# Designing an antibody Fv against the toxin YacB

The target is YacB, a bacterial type II toxin-antitoxin system toxin: EQNLMAAIELDERIGYSASSLAGQPHKGRNGRVEGTRELVIHPHFVLVYEVDGQWGKVYILRVLHTAQKWP

The starting Fv, with heavy and light chains each numbered sequentially: VH: QVQLQESGPGLVAPSQSLSITCTVSGFSLTSYEVNWVRQPPGKGLEWLGMIWSGGVTDYNSALKSRLSISKDNSKSQVFLKMNSLHTDDTARYYCAREIYEILDYWGQGTTLTVSS VL: DIVLTQSPASLSASVGETVTITCRASGNIYGFLAWYQQKQGKSPQLLVYYASSLADGVPSRFSGSGSGTQYSLKINSLQPDDFGSYYCQHSMDGPYTFGGGTKLEIK

A model of the two together, with the target as the first chain:
């Protein structure tokens, strides 16, 4: 039950965050991998994405859990 | 070593404008966010706004029409401007560093008094 | 905007007691809640982030908990240095807000 609620919350945050980045693609900070950006979407989870050129298209790459190695 | 230091005019007349500078050291404004928070005498903390590392700003909804936050990355300075001052704007003004949605280092604050 | 309702507004306690401060959010903040301690005349200092993670150097007698809209800060075995004001603050999508604060006084 608690794991289900956490999964539902994360799914909601992924959706909201992707929509937010469409309007403000440079909101996130520079990512660990050169050429990527990161946005914290839930405690201990970052959304890794790229911005394609000056058009501001956003490509969602993955969601990372940062518990052991962040920051 | 991370430090933030606020500097401002101290005393300003009502209806005038405020400009406070946050000078930072020990980190780059291109990698961290900066938040502005104020505290009226004897009262609680009030979030004013922030500037993201990429320059995007967010503001307290009630104060948005009077606030402007900007920065100069090369000078390591963040600026808070507030127009149309009222005596209710009398407070201690803080800047704070943010990383990953966490305000981890705060300046000592600077006092603004708005008085005739 | 998310409103944070902090209670109690003030609290008197003796050294060695255990106290709990609560923070209720007007909407889901997904654990983006921090707790700050402020001594009189000083700047706020981070105690807890992400609801339950202790900031560096914070004694383990402090603990945070909660999820969704209900959060709390617990201080076990109060020490003289723990008296002061405490604020919750959310950082779930701007704008951020602070709770109204809790003043913890020595009894």
């Amino acid at each position: 039950e608690q794991n289900l609620m956490a999964a539902i919350e994360l799914d909601e945050r992924i959706g909201y965050s992707a929509s937010s980045l469409a309007g403000q693609p440079h909101k996130g900070r520079n990512g660990r991998v050169e050429g990527t950006r990161e946005l914290v979407i839930h405690p201990h989870f970052v959304l890794v994405y790229e911005v394609d050129g000056q058009w501001g298209k956003v490509y969602i790459l993955r969601v990372l859990h940062t518990a052991q190695k962040w920051p | 070593q991370v430090q933030l230091q606020e500097s401002g005019p101290g005393l300003v007349a009502p209806s005038q404008s405020l400009s406070i500078t946050c000078t930072v050291s020990g980190f780059s404004l291109t990698s961290y966010e900066v938040n502005w928070v104020r505290q009226p005498p004897g009262k609680g903390l009030e979030w004013l706004g922030m500037i993201w590392s990429g320059g995007v700003t967010d503001y307290n909804s009630a104060l948005k029409s009077r606030l402007s936050i900007s920065k100069d990355n090369s000078k390591s300075q963040v600026f808070l401007k507030m127009n149309s001052l009222h005596t209710d704007d009398t407070a201690r003004y803080y800047c704070a560093r943010e990383i990953y949605e966490i305000l981890d280092y705060w300046g000592q604050g600077t006092t603004l008094t708005v008085s005739s | 905007d998310i409103v944070l309702t902090q209670s109690p507004a003030s609290l008197s306690a003796s050294v060695g007691e255990t106290v709990t401060i609560t923070c209720r959010a007007s909407g889901n903040i997904y654990g983006f809640l921090a707790w700050y301690q402020q001594k009189q005349g000083k700047s706020p200092q981070l105690l807890v982030y992400y609801a339950s993670s202790l900031a560096d150097g914070v004694p383990s007698r402090f603990s945070g908990s909660g999820s969704g809209t209900q959060y709390s800060l617990k201080i076990n075995s109060l020490q003289p240095d723990d008296f002061g004001s405490y604020y919750c603050q959310h950082s779930m999508d701007g704008p951020y807000t602070f709770g109204g604060g809790t003043k913890l006084e020595i009894k």

All structures and binding effects described here come from computation, and none has been measured.

## The heavy-chain loops and light position 31

The variant with heavy Ser53Asn and light Gly31Asp is predicted to match the parent sequence, meaning the best design so far. Heavy Ser53 only grazes target Arg29, whereas Asn lies against Arg29 and Asn30 and hydrogen-bonds to the Asn30 backbone. Heavy Trp52 also reaches Arg29. Light position 31 just brushes target Pro43 either way. The added contacts bring no net gain, and neither substitution is kept.

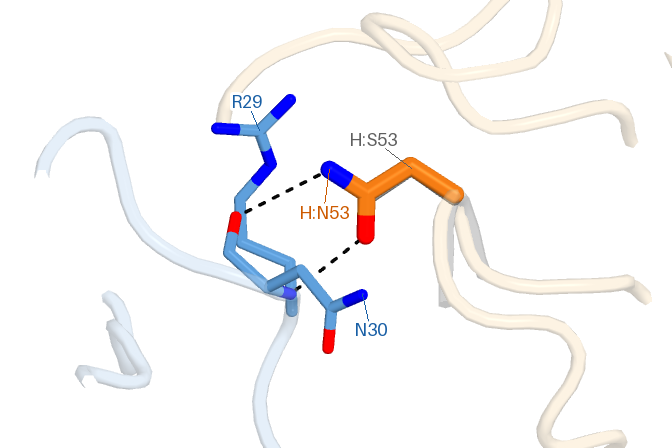
Heavy Ser53Asn beside target Arg29 and Asn30, with the old binder laid onto the new pose; in the close-ups the old side chain is gray, the new one orange and the target blue. Here and below, any dashes link polar atoms that lie close in one sampled model; a bond that most other predictions lack is treated as absent in the text.

Heavy Glu101Lys is likely beneficial for binding, relative to the parent sequence. Both side chains rest against target Val40, which either can do with its methylene groups. The charge reverses without any new salt bridge, so the contacts don't explain the gain. Lys101 is carried forward.

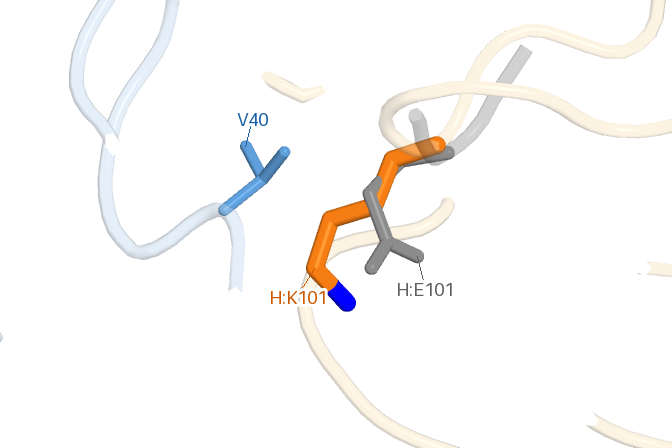
Heavy Glu101Lys next to target Val40.

Heavy Lys101Tyr is predicted to be strongly affinity-reducing. Lys lies against target Val40, but with Tyr the complex cannot be placed reliably, so there are no new contacts to read. A rigid ring may fit poorly where a slender, flexible chain does well. Lys stays.

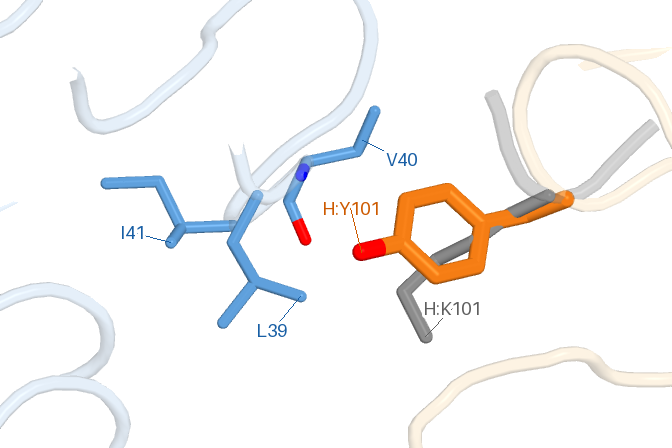
Heavy Lys101Tyr near target Leu39, Val40 and Ile41, with the variant laid onto the earlier design's pose.

## The light-chain loops and heavy position 101

Judged against the parent sequence, the light Tyr30His variant's predicted hold on the target is looser. Tyr30 spans target Glu9, Arg13 and His42 and hydrogen-bonds to Glu12. His keeps the Arg13 contact and hydrogen-bonds to Glu9, but loses Glu12 and His42. Light Asp93 also moves its salt bridge from target Arg13 to Lys27. The smaller ring seems unable to link the target's helix and strand as Tyr does, and Tyr is retained.

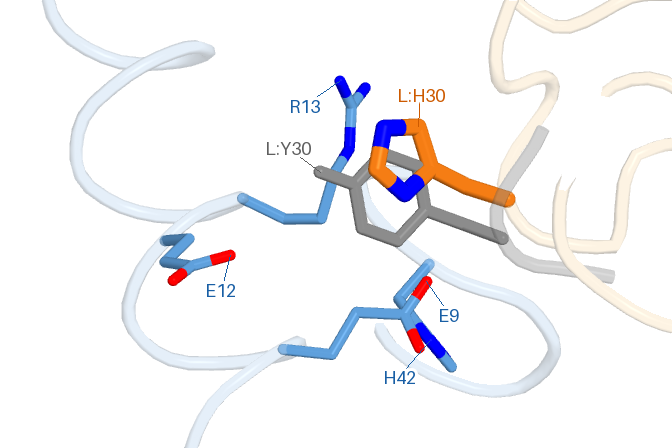
Light Tyr30His among target Glu9, Glu12, Arg13 and His42.

For heavy Lys101Thr with light Asp93Asn, the predicted call is sharply reduced binding. In the parent sequence, heavy Lys101 touches target Val40, while light Asp93 forms a salt bridge with Arg13 and leans on Tyr16. The variant has no trustworthy bound structure. Thr is short and branched, and neutral Asn cannot make a salt bridge, so either could be responsible. Both are dropped.

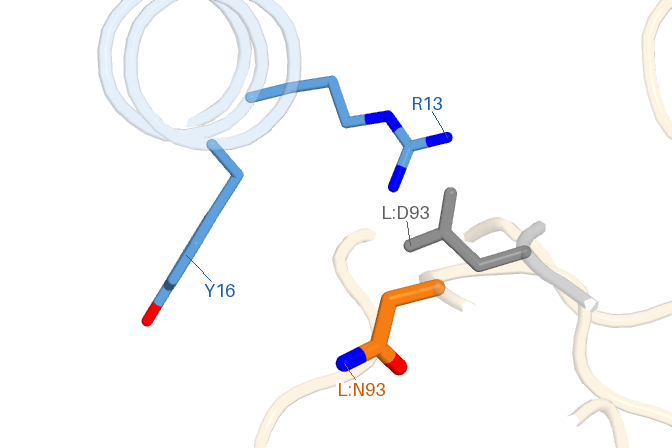
Light Asp93Asn with target Arg13 and Tyr16.

The binder with light Tyr30Arg is expected to underperform the parent sequence badly. Tyr's contacts with target Glu9, Glu12, Arg13 and His42 give way to an uncertain pose. Arg might look like a partner for the glutamates, but it would also put a positive charge by Arg13 and give up the aromatic ring. Tyr30 remains.

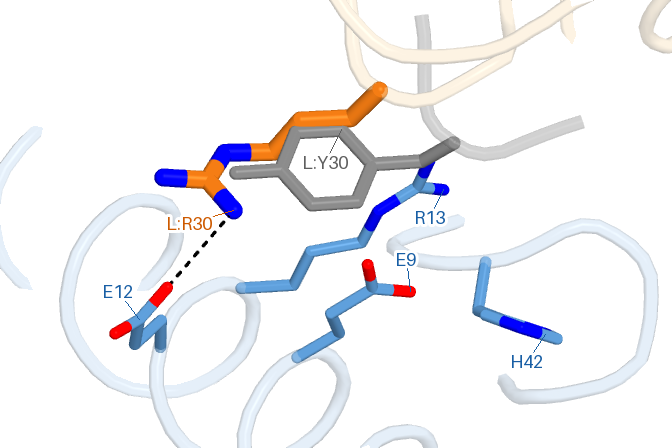
Light Tyr30Arg with target Glu9, Glu12, Arg13 and His42.

Light Phe32Tyr is likely very detrimental to binding, relative to the parent sequence. Phe32 nestles against target Val40, Ile41, His42 and Pro43, where a strand runs into a loop, and the Tyr variant yields no dependable pose. Only a hydroxyl is added, which suggests little tolerance for extra length or polarity at the ring's tip. Phe is kept.

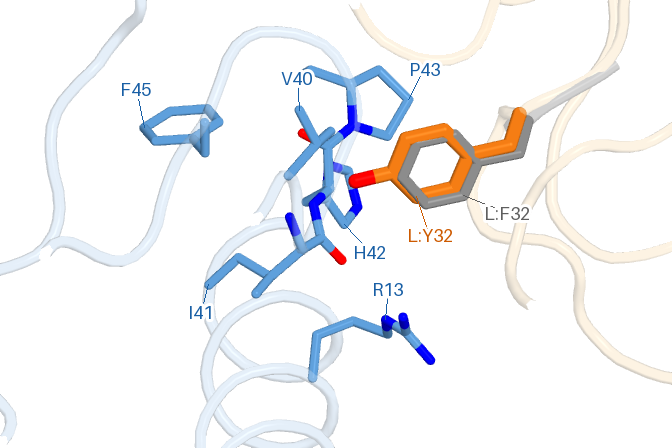
Light Phe32Tyr near target Arg13, Val40 to Pro43 and Phe45, with the variant laid onto the earlier design's pose.

## Heavy CDR2 and light CDR3

Heavy Gly54Ala with light Met92Glu is predicted to be affinity-enhancing. Heavy Gly54 skims target His26 and Arg37, while Ala's methyl group settles against His26. Light Met92 makes only marginal contact with target Arg13. Glu lies along that arginine, forms a salt bridge with it and adds a hydrogen bond from its own backbone, as light Asp93 gives up its bridge to Arg13.

In heavy CDR3, Tyr100 and Ile102 gain contact with target Trp70, and Lys101 hydrogen-bonds to the Val40 backbone. Both substitutions make chemical sense, but their contributions can't be separated. Both join the parent sequence.

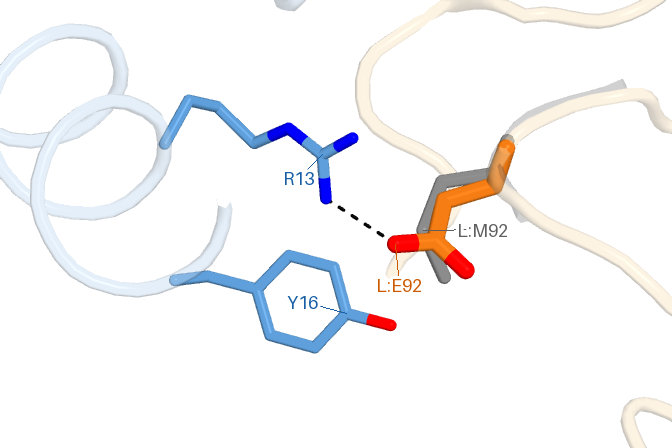
Light Met92Glu beside target Arg13 and Tyr16.

The heavy Val56Tyr variant's computed hold on the target is firmer than that of the parent sequence. Val hardly reaches the target loop at Gln24, His26 and Lys27. Tyr lies across these residues and hydrogen-bonds to the His26 backbone. Its reach and broad face apparently outweigh the loss of heavy Trp52's contact with target Leu39 and heavy Lys101's hydrogen bond to Val40. Tyr56 is carried forward.

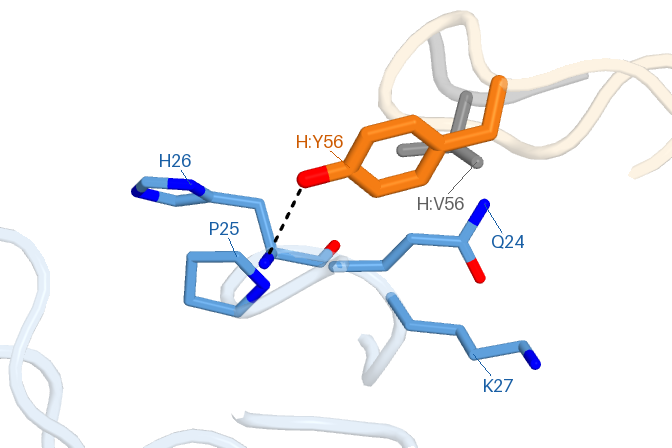
Heavy Val56Tyr against target Gln24, Pro25, His26 and Lys27.

## Light CDR1 and heavy CDR3

For light Tyr30His with light Gly31Ile, the prediction is greatly reduced binding. In the parent sequence, Tyr30 links target Glu9, Glu12, Arg13 and His42, and Gly31 sits just within reach of Pro43. The variant's placement is too uncertain to interpret. His30 alone was already unfavorable in an earlier background, and a branched Ile may add crowding, though that is not isolated here. Neither is kept.

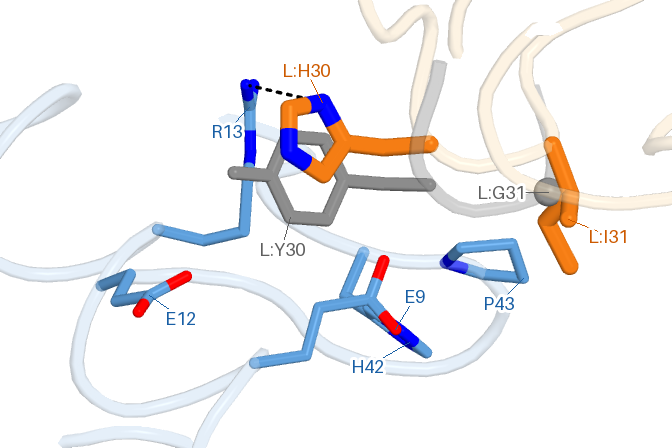
Light Tyr30His and Gly31Ile with target Glu9, Glu12, Arg13, His42 and Pro43.

The binder with light Phe32Tyr, now on the updated parent sequence, is predicted to underperform it by a wide margin. Phe still covers target Val40 through Pro43, and Tyr again produces no credible pose. The substitutions adopted since then do not appear to make the hydroxyl acceptable, so Phe stays.

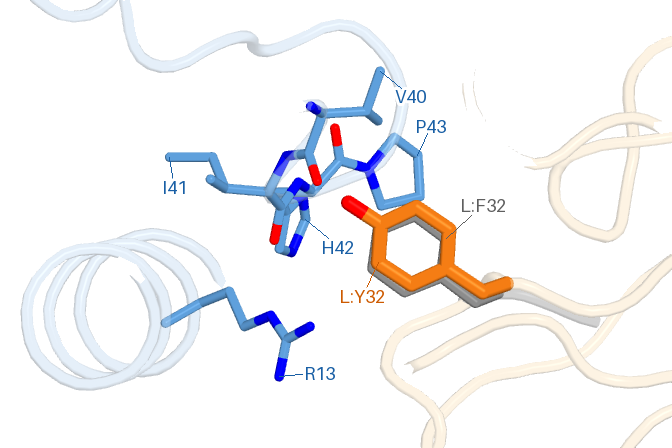
Light Phe32Tyr with target Arg13 and Val40 to Pro43.

Heavy Tyr100Asp is likely beneficial for binding, compared with the parent sequence. Tyr rests against target Arg29, Val40 and Trp70. Asp gives up Trp70, still touches Val40 and forms a salt bridge with Arg29. Heavy Ser31 loses its backbone hydrogen bond to Arg29, and heavy Lys101 comes away from Val40. Pairing with the arginine's charge seems to be worth more here than a large aromatic surface. Asp100 enters the parent sequence.

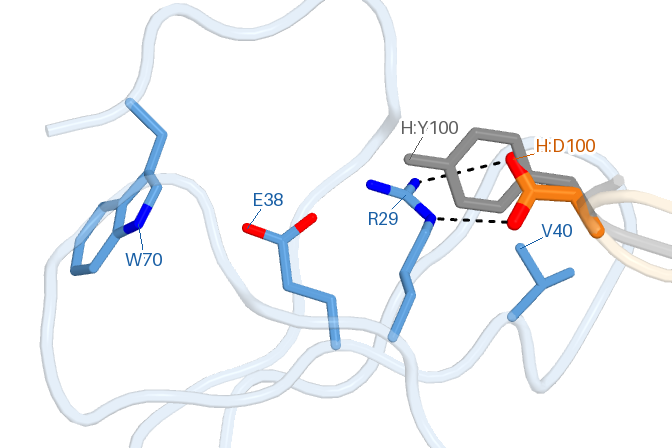
Heavy Tyr100Asp with target Arg29, Glu38, Val40 and Trp70.

Light Phe32Asn is predicted to be severely affinity-reducing. Of Phe's contacts with target Val40, Ile41, His42 and Pro43, the small polar Asn keeps only Pro43. Light Tyr30 also loses His42, and light Glu92 loses its close fit and backbone hydrogen bond to Arg13, although heavy Lys101 regains Val40. The Phe ring may therefore help seat neighboring light-chain residues too. It is retained.

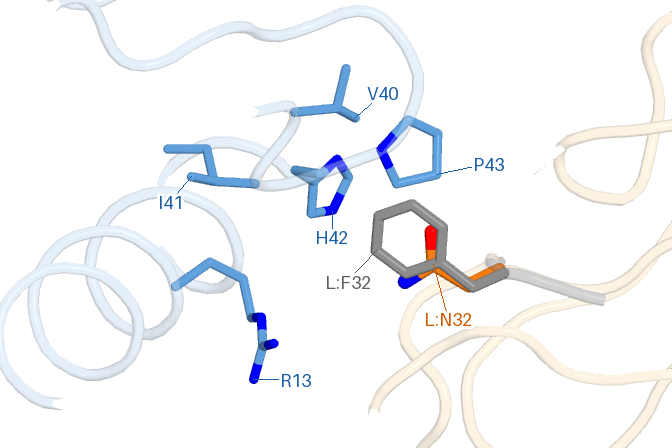
Light Phe32Asn with target Arg13 and Val40 to Pro43.

## Around the target's Lys27, Arg13 and His42

With heavy Trp52Asp and heavy Lys101Leu, the modelled hold on the target is looser than that of the parent sequence. Trp52 lies against target Lys27, whereas Asp finds no stable partner despite its complementary charge. Heavy Ala54 and Tyr56 also lose their interactions with His26. Leu101 removes a positive charge that sits close to target Arg13, but makes only glancing contact with Val40. Trp52 plausibly supports the rest of its loop, though the paired change leaves the cause open. Neither substitution is adopted.

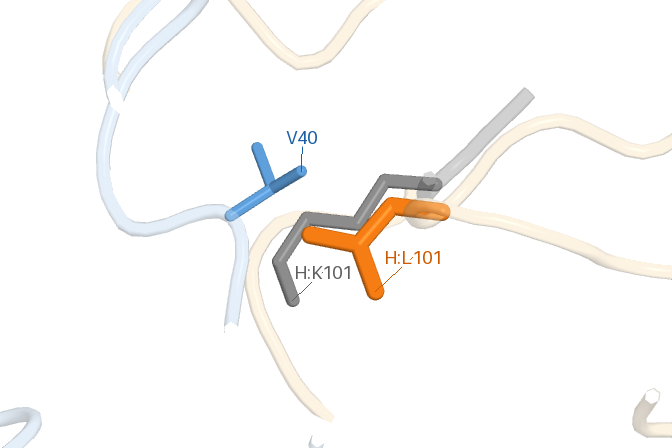
Heavy Lys101Leu near target Val40.

For light Phe32Tyr on the current parent sequence, the predicted call is much reduced binding. This time there is a pose to inspect. Tyr keeps Phe's contacts with target Val40 through Pro43 and adds hydrogen bonds to the backbone of Ile41 and His42, while light Glu92 loses its backbone hydrogen bond to Arg13. The contacts hardly explain so large a drop, but burying the hydroxyl may cost more than its bonds return. Phe32 remains.

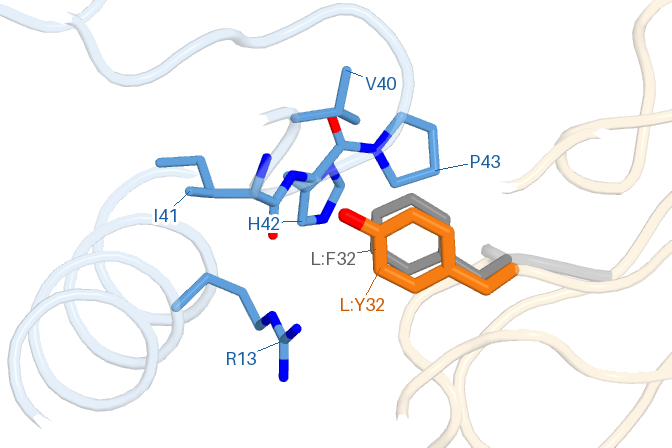
Light Phe32Tyr alongside target Arg13, Val40, Ile41, His42 and Pro43.

The binder with light Tyr30Asp is expected to fall far short of the parent sequence. Asp contacts target Arg13, forms a salt bridge with it and hydrogen-bonds to His42, but loses Tyr's contacts with Glu9 and Glu12. Light Glu92 again loses its close fit and backbone hydrogen bond to Arg13. Asp may compete for that arginine while bringing negative charge near the target's glutamates. Together with His and Arg, it suggests that this site needs Tyr's long, neutral ring and hydroxyl. Tyr30 is kept.

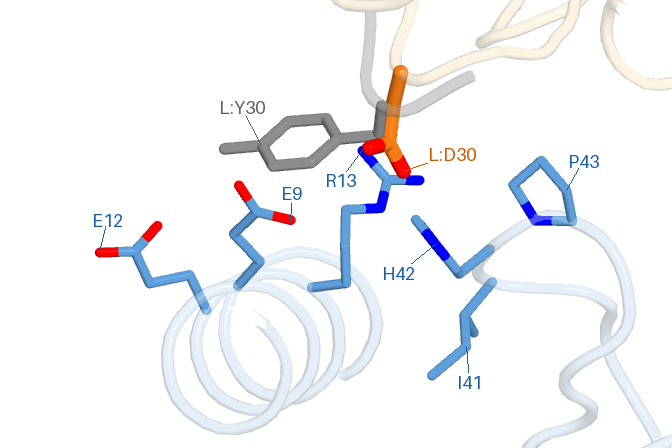
Light Tyr30Asp with target Glu9, Glu12, Arg13, Ile41, His42 and Pro43.

## What YacB wants from a binder

The best design carries heavy Gly54Ala, Val56Tyr, Tyr100Asp and Glu101Lys, plus light Met92Glu. Its interface is modelled with confidence, and it is predicted to bind far better than the starting Fv.

Its sequence is: VH: QVQLQESGPGLVAPSQSLSITCTVSGFSLTSYEVNWVRQPPGKGLEWLGMIWSAGYTDYNSALKSRLSISKDNSKSQVFLKMNSLHTDDTARYYCAREIDKILDYWGQGTTLTVSS VL: DIVLTQSPASLSASVGETVTITCRASGNIYGFLAWYQQKQGKSPQLLVYYASSLADGVPSRFSGSGSGTQYSLKINSLQPDDFGSYYCQHSEDGPYTFGGGTKLEIK

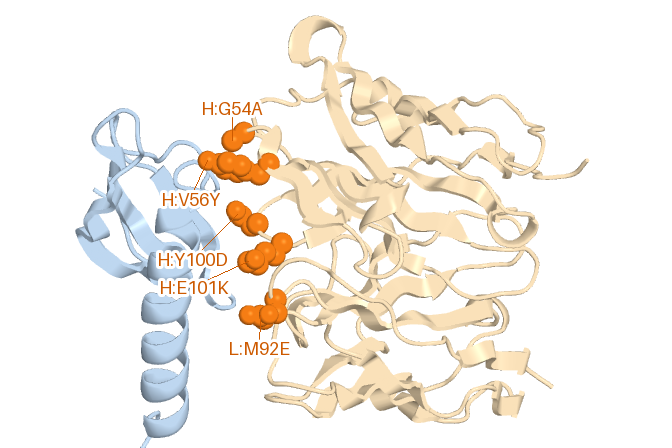
The whole final complex, with the target pale blue, the binder pale orange and side chains that differ from the start as orange spheres.

On the light chain, the predictions favor Tyr30 between the target's helix and His42, and a plain hydrophobic Phe32 against Val40 through Pro43. Every replacement tried at either position lowers predicted binding. Light Tyr50, never varied, covers target Pro43 and His44.

They also favor well-placed acidic partners for the target's basic residues: heavy Asp100 for Arg29 and light Glu92 for Arg13, with light Asp93 pairing with Lys27 and hydrogen-bonding to Tyr16. The target loop from Gln24 to Lys27 suits broad aromatic side chains, heavy Trp52 and Tyr56, with the small Ala54 against His26. Glu92 and Ala54 are supported only as a pair. At heavy position 101, Lys is the best-supported choice, although it ends up near the like-charged Arg13 and its advantage is unexplained.

The predictions argue against Tyr at heavy position 101, polar groups at light position 32, and trading light Tyr30 for a charged or smaller residue. A new salt bridge or hydrogen bond is not enough on its own, particularly when it disturbs the contacts around target Arg13.